# Mutating an antibody Fv against a Thermocrispum WXG100 family type VII secretion target

Target (residues unprefixed): MDAIRYAYEDIDQVVAYLKQVAQDIMDEANRLRSSVESSMSDWTGDTADMYYKLSDDLVADLQNNKEWLNQAATILKERADAMYEQDHAGARNMPGA

Starting Fv (heavy chain H:, light chain L:, each numbered sequentially): VH: EVQLVESGGGLVQPGGSLRLSCAASGYTFRRHNIHWVRQAPGKGLEWIGGILTGSGGTIFSPKFKGRFTISADTSKNTAYLQMNSLRAEDTAVYYCARLSNNDALDYWGQGTLVTVSS VL: DIQMTQSPSSLSASVGDRVTITCRASSSVDLLSVHWYQQKPGKAPKLLIYSTSSLQSGVPSRFSGSRSGTDFTLTISSLQPEDFATYYCQQSWLYQTFGQGTKVEIK

Predicted complex (target, then binder):
């Protein structure tokens, strides 16, 4: 009983960690965007346009990584919840559990 | 200016199908997920699901998984909600909304009404 | 998944009143965020508060959000005529789950 409960609590901690990493990635992407904006505010022309495009592509890649982590966290929790229900359905059928 | 415009709503008979469109503009489409939320007349908001516009992955409320599918065409900046096996209780205004980087729905379309009636 | 129980379902108030709306989460997840939306009849919802306490751009400062344990609160410090609407909370942990809504009416 206690070992099973702790195993599912560990999974919940991994889910929370993945969600925190996803948030950290997004915070860094926002810092990058702000840094580019302030560094490039008076700069125009073809070279500036290319630099803005490259920074936009990097921010988009960071956003994709954050979304992948969010999806992974959701899948992990869905799988763990399904396992928890199976384990507790067995326990509910046992007297005195 | 960020804008989302739903279309494709209308009258459909029970058991029928309907595809809704959500045309997005004013931002880089692949940077923000699109979610679908519905509201039955006089009722609250009900989340259906969403699509990761950068990868095409989807997530659904368990209630809607199997009957509804979500897709996107990044060349047209448009997300779609395909609804099958429609029932009277699916009568609602259907909204699309953009997911912010903080996982809030920061911009919403005007909604499109779907009526399922025999 | 995390359920949000919103209360009250409706309230009547006067211009200038302090209004408080609460959503209670079914589970105590430390990183849980709740967002708040305003909806007027015939209109789409509008984001007011994101990430529990952060004010969305263009939203008046009389709106604020807070958390205590599993209770999330939207506060309108001095109700204005344009604030008569229905308000929804929404959690975004793994899914997007809305509260049942709170209709704020003119007294």
């Amino acid at each position: 009983m206690d070992a099973i409960r702790y195993a599912y609590e560990d999974i919940d901690q991994v889910v929370a960690y993945l969600k925190q990493v996803a948030q950290d990635i997004m915070d860094e992407a926002n810092r990058l965007r702000s840094s580019v904006e302030s560094s490039m505010s008076d700069w125009t022309g073809d070279t500036a346009d290319m630099y803005y495009k490259l920074s936009d592509d990097l921010v988009a890649d960071l956003q994709n990584n954050k979304e992948w982590l969010n999806q992974a966290a959701t899948i992990l929790k869905e799988r763990a919840d399904a396992m928890y229900e199976q384990d507790h359905a067995g326990a509910r059928n046992m007297p005195g559990a | 200016e960020v804008q989302l415009v739903e279309s494709g709503g209308g009258l459909v008979q029970p058991g029928g199908s309907l595809r809704l469109s959500c045309a997005a503009s004013g931002y880089t489409f692949r940077r923000h997920n699109i979610h679908w939320v519905r509201q039955a007349p006089g009722k609250g908001l009900e989340w259906i699901g969403g699509i990761l516009t950068g990868s095409g992955g989807t997530i659904f409320s368990p209630k809607f998984k199997g009957r509804f599918t979500i897709s996107a065409d990044t060349s047209k900046n448009t997300a779609y909600l395909q609804m099958n096996s429609l029932r009277a209780e699916d009568t609602a205004v259907y909204y699309c909304a953009r997911l912010s980087n903080n996982d809030a729905l920061d911009y919403w379309g005007q909604g499109t009404l779907v009526t399922v009636s025999s | 998944d995390i359920q949000m129980t919103q209360s009250p379902s409706s309230l009547s108030a006067s211009v200038g009143d302090r209004v408080t709306i609460t959503c209670r989460a079914s589970s105590s997840v430390d990183l849980l965020s709740v967002h708040w939306y305003q909806q007027k009849p015939g209109k789409a919802p509008k984001l007011l508060i994101y990430s529990t306490s952060s004010l969305q751009s263009g939203v008046p400062s009389r709106f604020s959000g807070s958390r205590s344990g599993t209770d999330f609160t939207l506060t309108i410090s001095s109700l204005q005529p344009e604030d008569f609407a229905t308000y929804y909370c929404q959690q975004s942990w793994l899914y997007q789950t809305f509260g049942q809504g709170t209709k704020v009416e003119i007294k």

All structures and effects described here are model-based predictions, untested by experiment.

## H:T58K and L:L31R

Seemingly, the H:T58K/L:L31R mutant's predicted affinity was lower than that of the starting design, the current lead. Both mutations added positive charge, in CDR-H2 and CDR-L1 respectively. Neither design could be placed reliably on the target, so contacts offered no explanation.

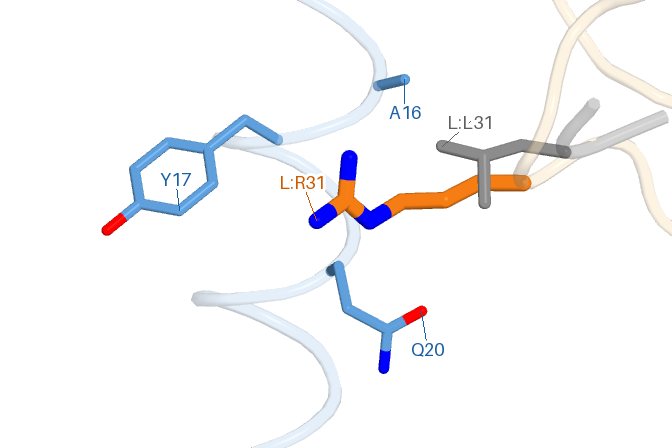
L:L31R near target Ala16, Tyr17 and Gln20, with the old side chain gray, the new one orange and target residues blue. In every panel, a dashed line is a polar contact in that particular model; only those that persist from model to model count as bonds in the text.

## L:S92G, L:W93F and L:L94P

The L:S92G/L:W93F/L:L94P mutant probably bound worse than the current lead in the model. Glycine loosens a backbone and proline constrains it, so CDR-L3 may have changed shape, but the binding position remained uncertain.

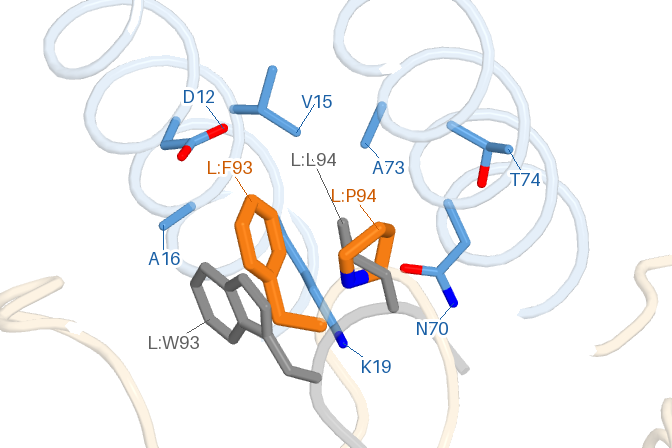
L:W93F and L:L94P near target Val15, Lys19, Ala73 and Thr74.

## H:R31H, H:S55Y and H:N101L

In simulations, the H:R31H/H:S55Y/H:N101L mutant bound far more favorably and became the current lead. A well-defined interface appeared on the target's helices. H:His31 in CDR-H1 hydrogen-bonded to Asp57 and rested against it and Ala60, while H:Tyr55 in CDR-H2 lay against Asn64 and Trp68. H:Leu101 in CDR-H3 nestled among Ala29, Asn30 and Gln63, with a backbone hydrogen bond to Lys66. Larger, less polar side chains at H:55 and H:101 plausibly buried more surface, though no mutation could be credited alone.

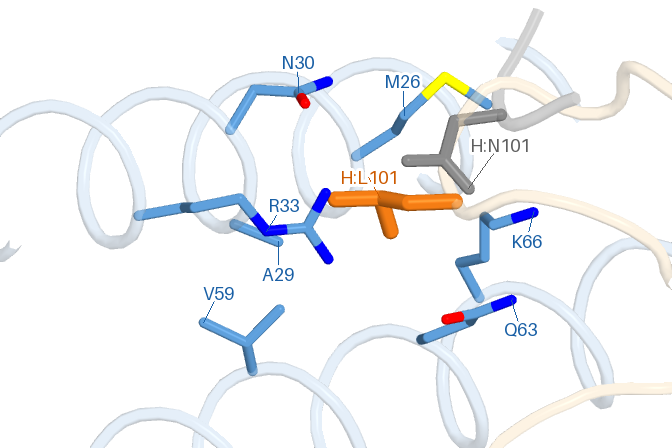
H:N101L among target Met26, Ala29, Asn30, Gln63 and Lys66.

## H:N33D, H:S100D, L:W93Y and L:Q96R

The predicted effect of H:N33D, H:S100D, L:W93Y and L:Q96R on binding was an improvement, making this mutant the current lead. The contacts did not readily explain it. H:Asp33 traded a hydrogen bond to Glu67 for packing against that like-charged residue, and H:Asp100 lost serine's backbone hydrogen bond to Gln63. L:Tyr93 preserved tryptophan's packing and backbone bond with Lys19. H:Leu99 gained contact with Glu67, and L:Arg96 just reached it, perhaps offsetting the crowded negative charge.

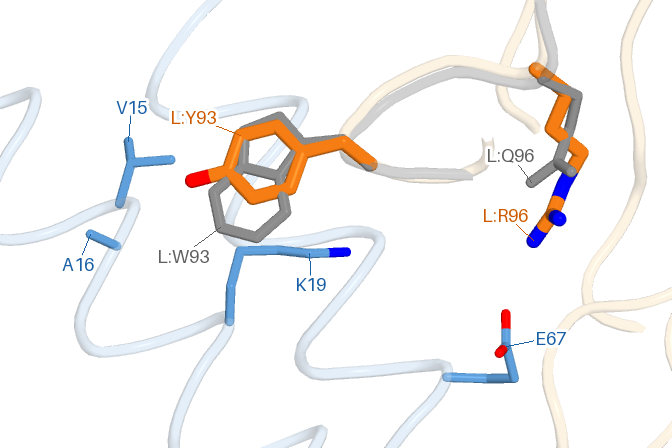
L:W93Y and L:Q96R with target Val15, Ala16, Lys19 and Glu67.

## H:H31S and H:Y55F

The H:H31S/H:Y55F mutant was predicted to bind far worse than the current lead. Histidine had sat against Ala60, which the small serine only grazed. Phenylalanine still covered Asn64 and Trp68 but lacked the hydroxyl for tyrosine's hydrogen bond to Asn65. Either loss could have mattered.

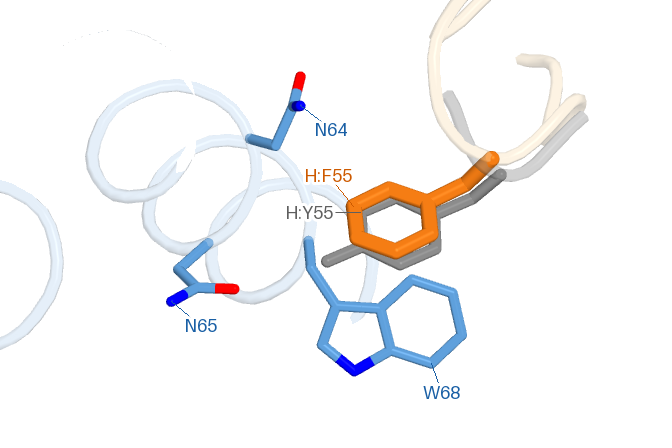
H:Y55F beside target Asn64, Asn65 and Trp68.

## H:D100N, H:D103E and L:L94N

Here is what H:D100N, H:D103E and L:L94N did: they sharply lowered predicted affinity, leaving no reliable binding position. H:Asp100 had made little contact, but H:Asp103 had formed a salt bridge with Lys66, whose geometry a longer glutamate might disturb. L:Leu94 in CDR-L3 had lain against Val15, Ala73 and Lys77, a largely nonpolar surface that probably suited asparagine poorly.

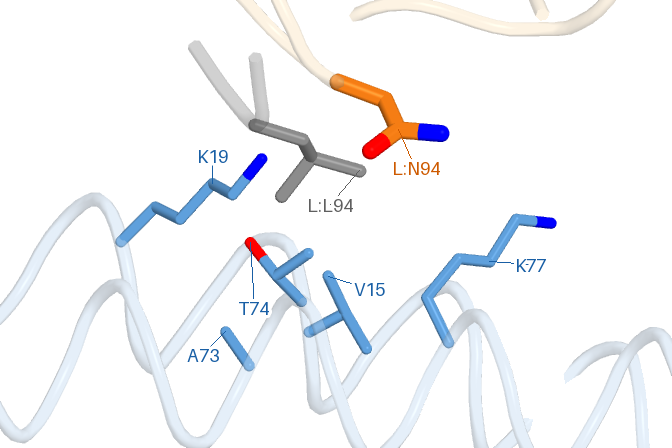
L:L94N near target Val15, Ala73, Thr74 and Lys77.

## H:H31R, H:D33N, H:L101N and H:N102D

The H:H31R/H:D33N/H:L101N/H:N102D mutant's affinity appeared far lower than the current lead's in the model, with no trustworthy placement. Positions H:31, H:33 and H:101 had reverted to their starting residues, giving up side chains that touched Ala60, Glu67 and the patch around Met26. H:N102D also put a charge where asparagine had touched Met26 and hydrogen-bonded to Asn30.

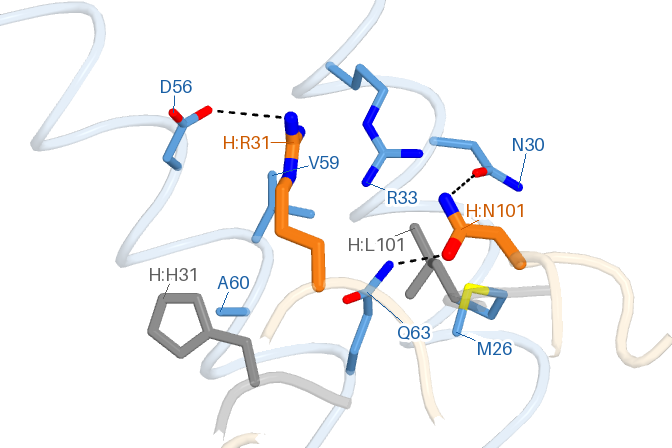
H:L101N and H:H31R near target Met26, Asn30, Ala60 and Gln63.

## H:L52N, H:I59Q and H:D103Y

The H:L52N/H:I59Q/H:D103Y mutant probably bound far worse than the current lead, and its modelled position was uncertain. In CDR-H2, H:Leu52 had leaned on Glu67 and Gln71, and H:Ile59 on Gln71 and Thr74. Even polar residues offer carbon atoms to pack against, and amides may have covered these less well. Tyrosine at H:103 also removed the charge that paired with Lys66.

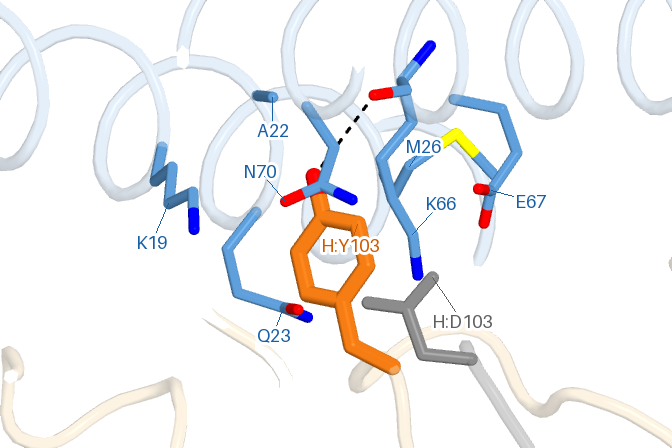
H:D103Y near target Met26, Lys66, Glu67 and Asn70.

## H:G57D and H:L101N

In simulations, the H:G57D/H:L101N mutant bound far less favorably than the current lead. H:Asp57 hydrogen-bonded to Trp68, where glycine had only brushed Gln71. H:Asn101 touched and hydrogen-bonded to Gln63 but lost leucine's contacts with Met26, Ala29, Asn30 and Lys66, and neighboring H:Asn102 let go of Met26 and Asn30. The new hydrogen bonds apparently did not repay the lost packing.

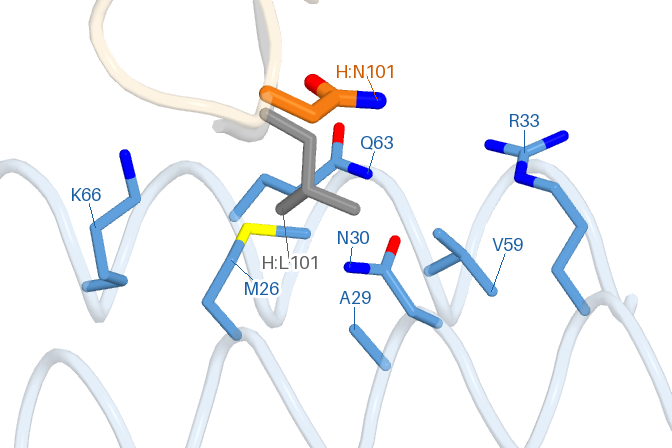
H:L101N among target Met26, Ala29, Asn30, Gln63 and Lys66.

## H:G50H and H:G54I

The computed effect of H:G50H and H:G54I on binding was an improvement, and both were carried forward in the current lead. Neither CDR-H2 glycine had held steady contact. H:Ile54 now rested on Asn64, while H:His50 still made no lasting contact. H:Arg30 gained a backbone hydrogen bond to Asn64, H:Ile59 reached Ile75, and the backbone bond to Gln71 passed from H:Thr58 to H:Gly57. Added packing and a resettled loop may both have helped.

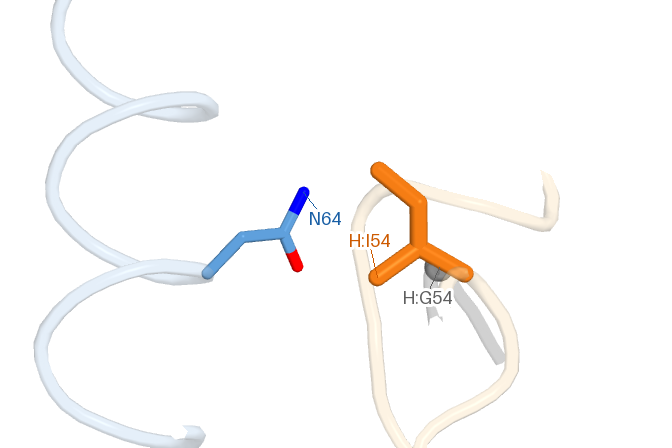
H:G54I beside target Asn64.

## H:L101A and L:Y93Q

The H:L101A/L:Y93Q mutant was expected to bind far worse than the current lead and could not be positioned with confidence. Alanine is nonpolar but was probably too short to span Met26, Ala29, Asn30, Arg33 and Gln63 as leucine had. Glutamine simultaneously removed the aromatic residue lying against Lys19, so the blame could not be divided.

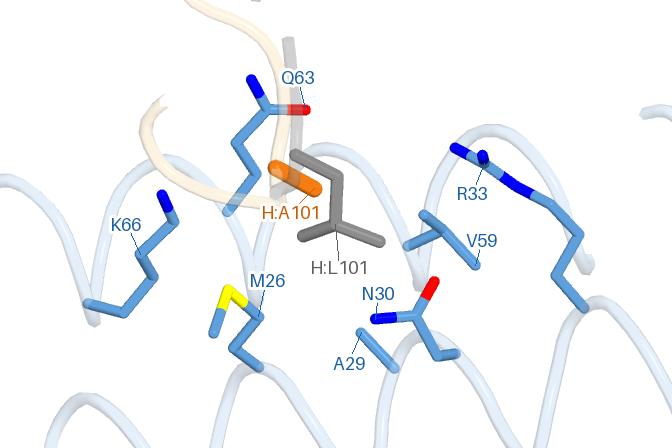
H:L101A overlaid on the lead's pose, near target Met26, Ala29, Arg33 and Gln63.

## H:G57T and H:D100L

Together, H:G57T and H:D100L left predicted affinity about unchanged, and the current lead was kept. H:Thr57 retained the backbone hydrogen bond to Gln71 and added one through its side chain, while H:His50 met Gln71 and H:Leu52 met Trp68. H:Leu100 lost aspartate's backbone bond to Gln63 and made only glancing contact. Gains and losses may have cancelled.

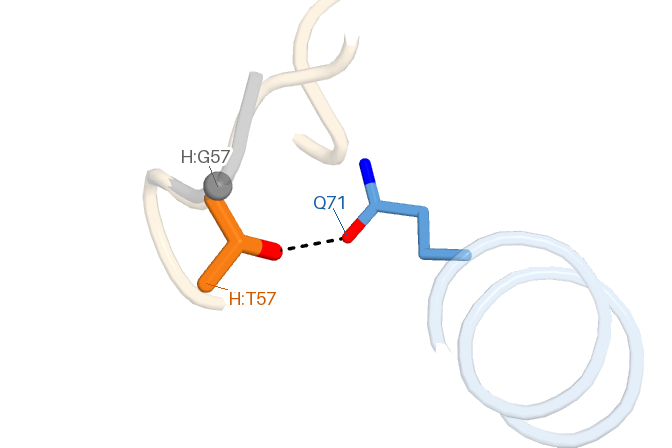
H:G57T beside target Gln71.

## H:R30K, H:D100Q, L:L31P and L:L94V

Seemingly, the H:R30K/H:D100Q/L:L31P/L:L94V mutant's modelled affinity was far below the current lead's. H:Lys30 and H:Gln100 lost the backbone hydrogen bonds to Asn64 and Gln63, respectively. L:Pro31 gave up leucine's contact with Lys19 and Gln20. L:Val94 held none of leucine's contacts with Val15, Lys19, Ala73, Thr74 and Lys77, suggesting that this site needed reach as well as hydrophobicity.

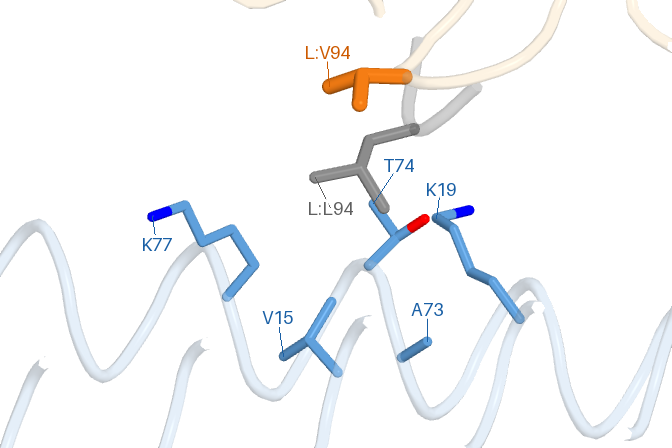
L:L94V near target Val15, Lys19, Ala73, Thr74 and Lys77.

## H:R30Q, H:H32E, H:L101D and L:Y95N

The H:R30Q/H:H32E/H:L101D/L:Y95N mutant probably bound far worse than the current lead, with no dependable pose in the model. H:Arg30 and H:His32 had hydrogen-bonded to Asn64 and Gln63, respectively, and L:Tyr95 had covered Thr74 and hydrogen-bonded to Glu78. Besides disturbing these, the mutant put a charge in H:Leu101's packed site, where shedding water would likely be costly.

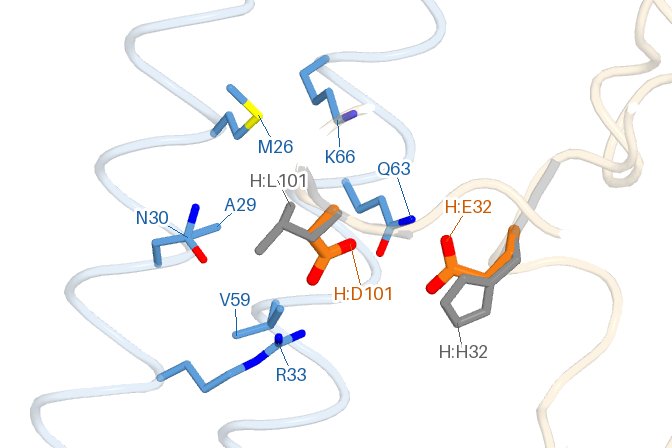
H:L101D and H:H32E overlaid on the lead's pose, near target Met26, Arg33 and Gln63.

## H:D33N, H:I54N, H:Y55I and H:D103V

In simulations, the H:D33N/H:I54N/H:Y55I/H:D103V mutant bound far less favorably than the current lead. Packing faded to slight contact for H:Asn33 at Glu67, H:Asn54 at Asn64 and H:Ile55 at Trp68. H:Val103 touched Lys66 but could not form a salt bridge. Removing the negative charges near Glu67 evidently did not compensate.

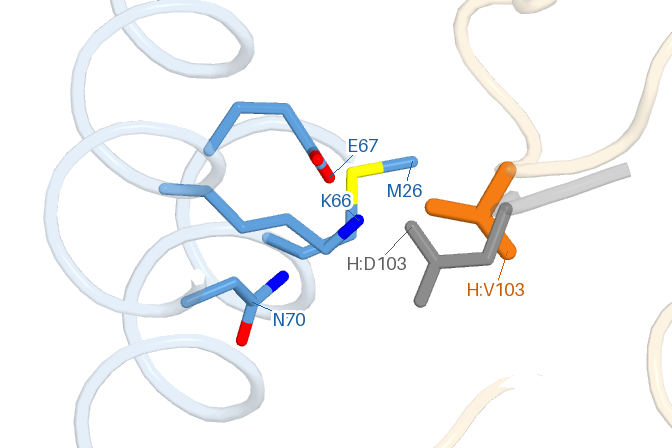
H:D103V near target Met26, Lys66, Glu67 and Asn70.

## H:D33N, H:H50G, H:N102S and L:L31D

The predicted effect of H:D33N, H:H50G, H:N102S and L:L31D on binding was a large reduction from the current lead, with no convincing pose. Serine may have been too short for H:Asn102's contacts with Met26 and Asn30, and aspartate a poor substitute for L:Leu31's packing against Lys19 and Gln20. H:Asp33 had touched Glu67, whereas any role for H:His50 was probably indirect.

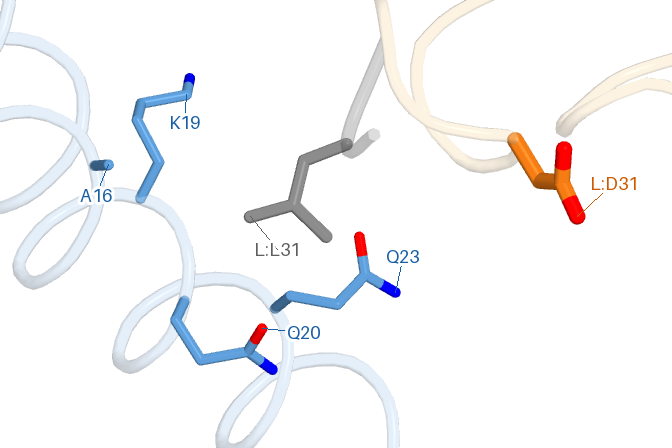
L:L31D overlaid on the lead's pose, near target Ala16, Lys19, Gln20 and Gln23.

## H:H31N and H:L101H

The H:H31N/H:L101H mutant was predicted to bind worse than the current lead. H:Asn31 only skimmed Ala60, where histidine had packed. H:His101 touched and hydrogen-bonded to Gln63 but abandoned Met26, Ala29, Asn30, Arg33 and Lys66, so a flat, polar ring seemed to fit less well than leucine. Backbone bonds from H:Arg30 to Asn64 and H:Leu99 to Gln63 also disappeared.

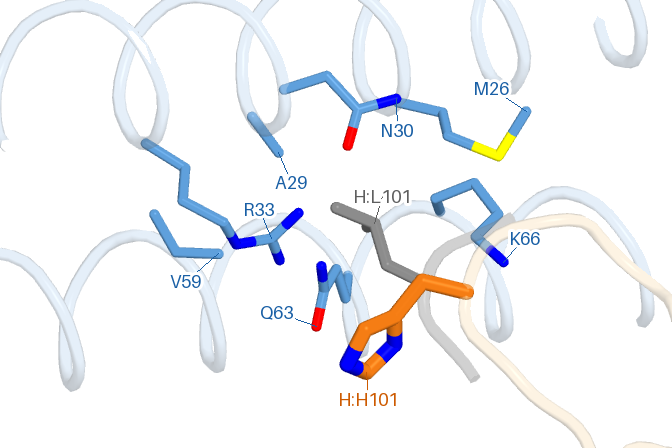
H:L101H among target Met26, Ala29, Asn30, Arg33 and Gln63.

## The final design

The best design was the lead established by H:G50H and H:G54I, which also carried H:R31H, H:N33D, H:S55Y, H:S100D, H:N101L, L:W93Y and L:Q96R. It had a confidently modelled interface and was predicted to bind far better than the start.

Final sequence: VH: EVQLVESGGGLVQPGGSLRLSCAASGYTFRHHDIHWVRQAPGKGLEWIGHILTIYGGTIFSPKFKGRFTISADTSKNTAYLQMNSLRAEDTAVYYCARLDLNDALDYWGQGTLVTVSS VL: DIQMTQSPSSLSASVGDRVTITCRASSSVDLLSVHWYQQKPGKAPKLLIYSTSSLQSGVPSRFSGSRSGTDFTLTISSLQPEDFATYYCQQSYLYRTFGQGTKVEIK

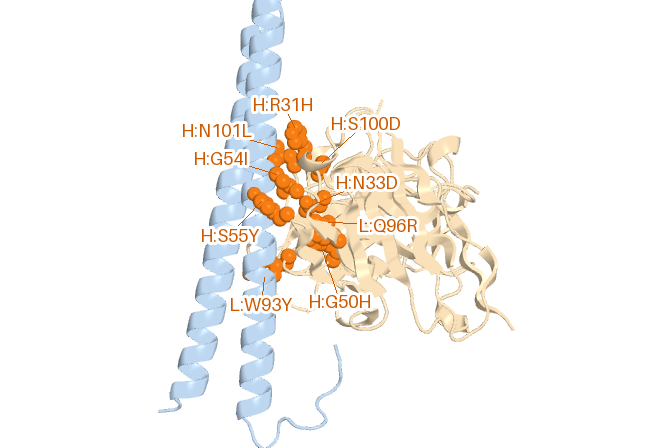
The final complex, with the target pale blue, the binder pale orange and side chains differing from the start as orange spheres.

## What this target wants from a binder

Mutations always came in groups, so each preference is an inference. The predictions most consistently favored leucine at H:101, spanning the target's Met26, Ala29, Asn30, Arg33 and Gln63. Every mutant with asparagine, alanine, aspartate or histidine there fared worse than its lead. Nearby, they favored H:Asn102 for hydrogen bonding to Asn30 and H:Asp103 for pairing with Lys66.

Along Ala60 to Ile75, the predictions favored substantial packing side chains: H:His31 on Ala60, H:Ile54 on Asn64, H:Tyr55 on Trp68, and H:Leu52 and H:Ile59 around Gln71. H:Asp33 was retained despite neighboring Glu67. On the light chain, they favored leucines at L:31 and L:94 and an aromatic at L:93 around Lys19, with L:Tyr95 reaching Glu78, which also formed a salt bridge with framework H:Lys65.

The predictions argued against shrinking these packing residues, making them more polar, or giving up broad contact for an isolated hydrogen bond.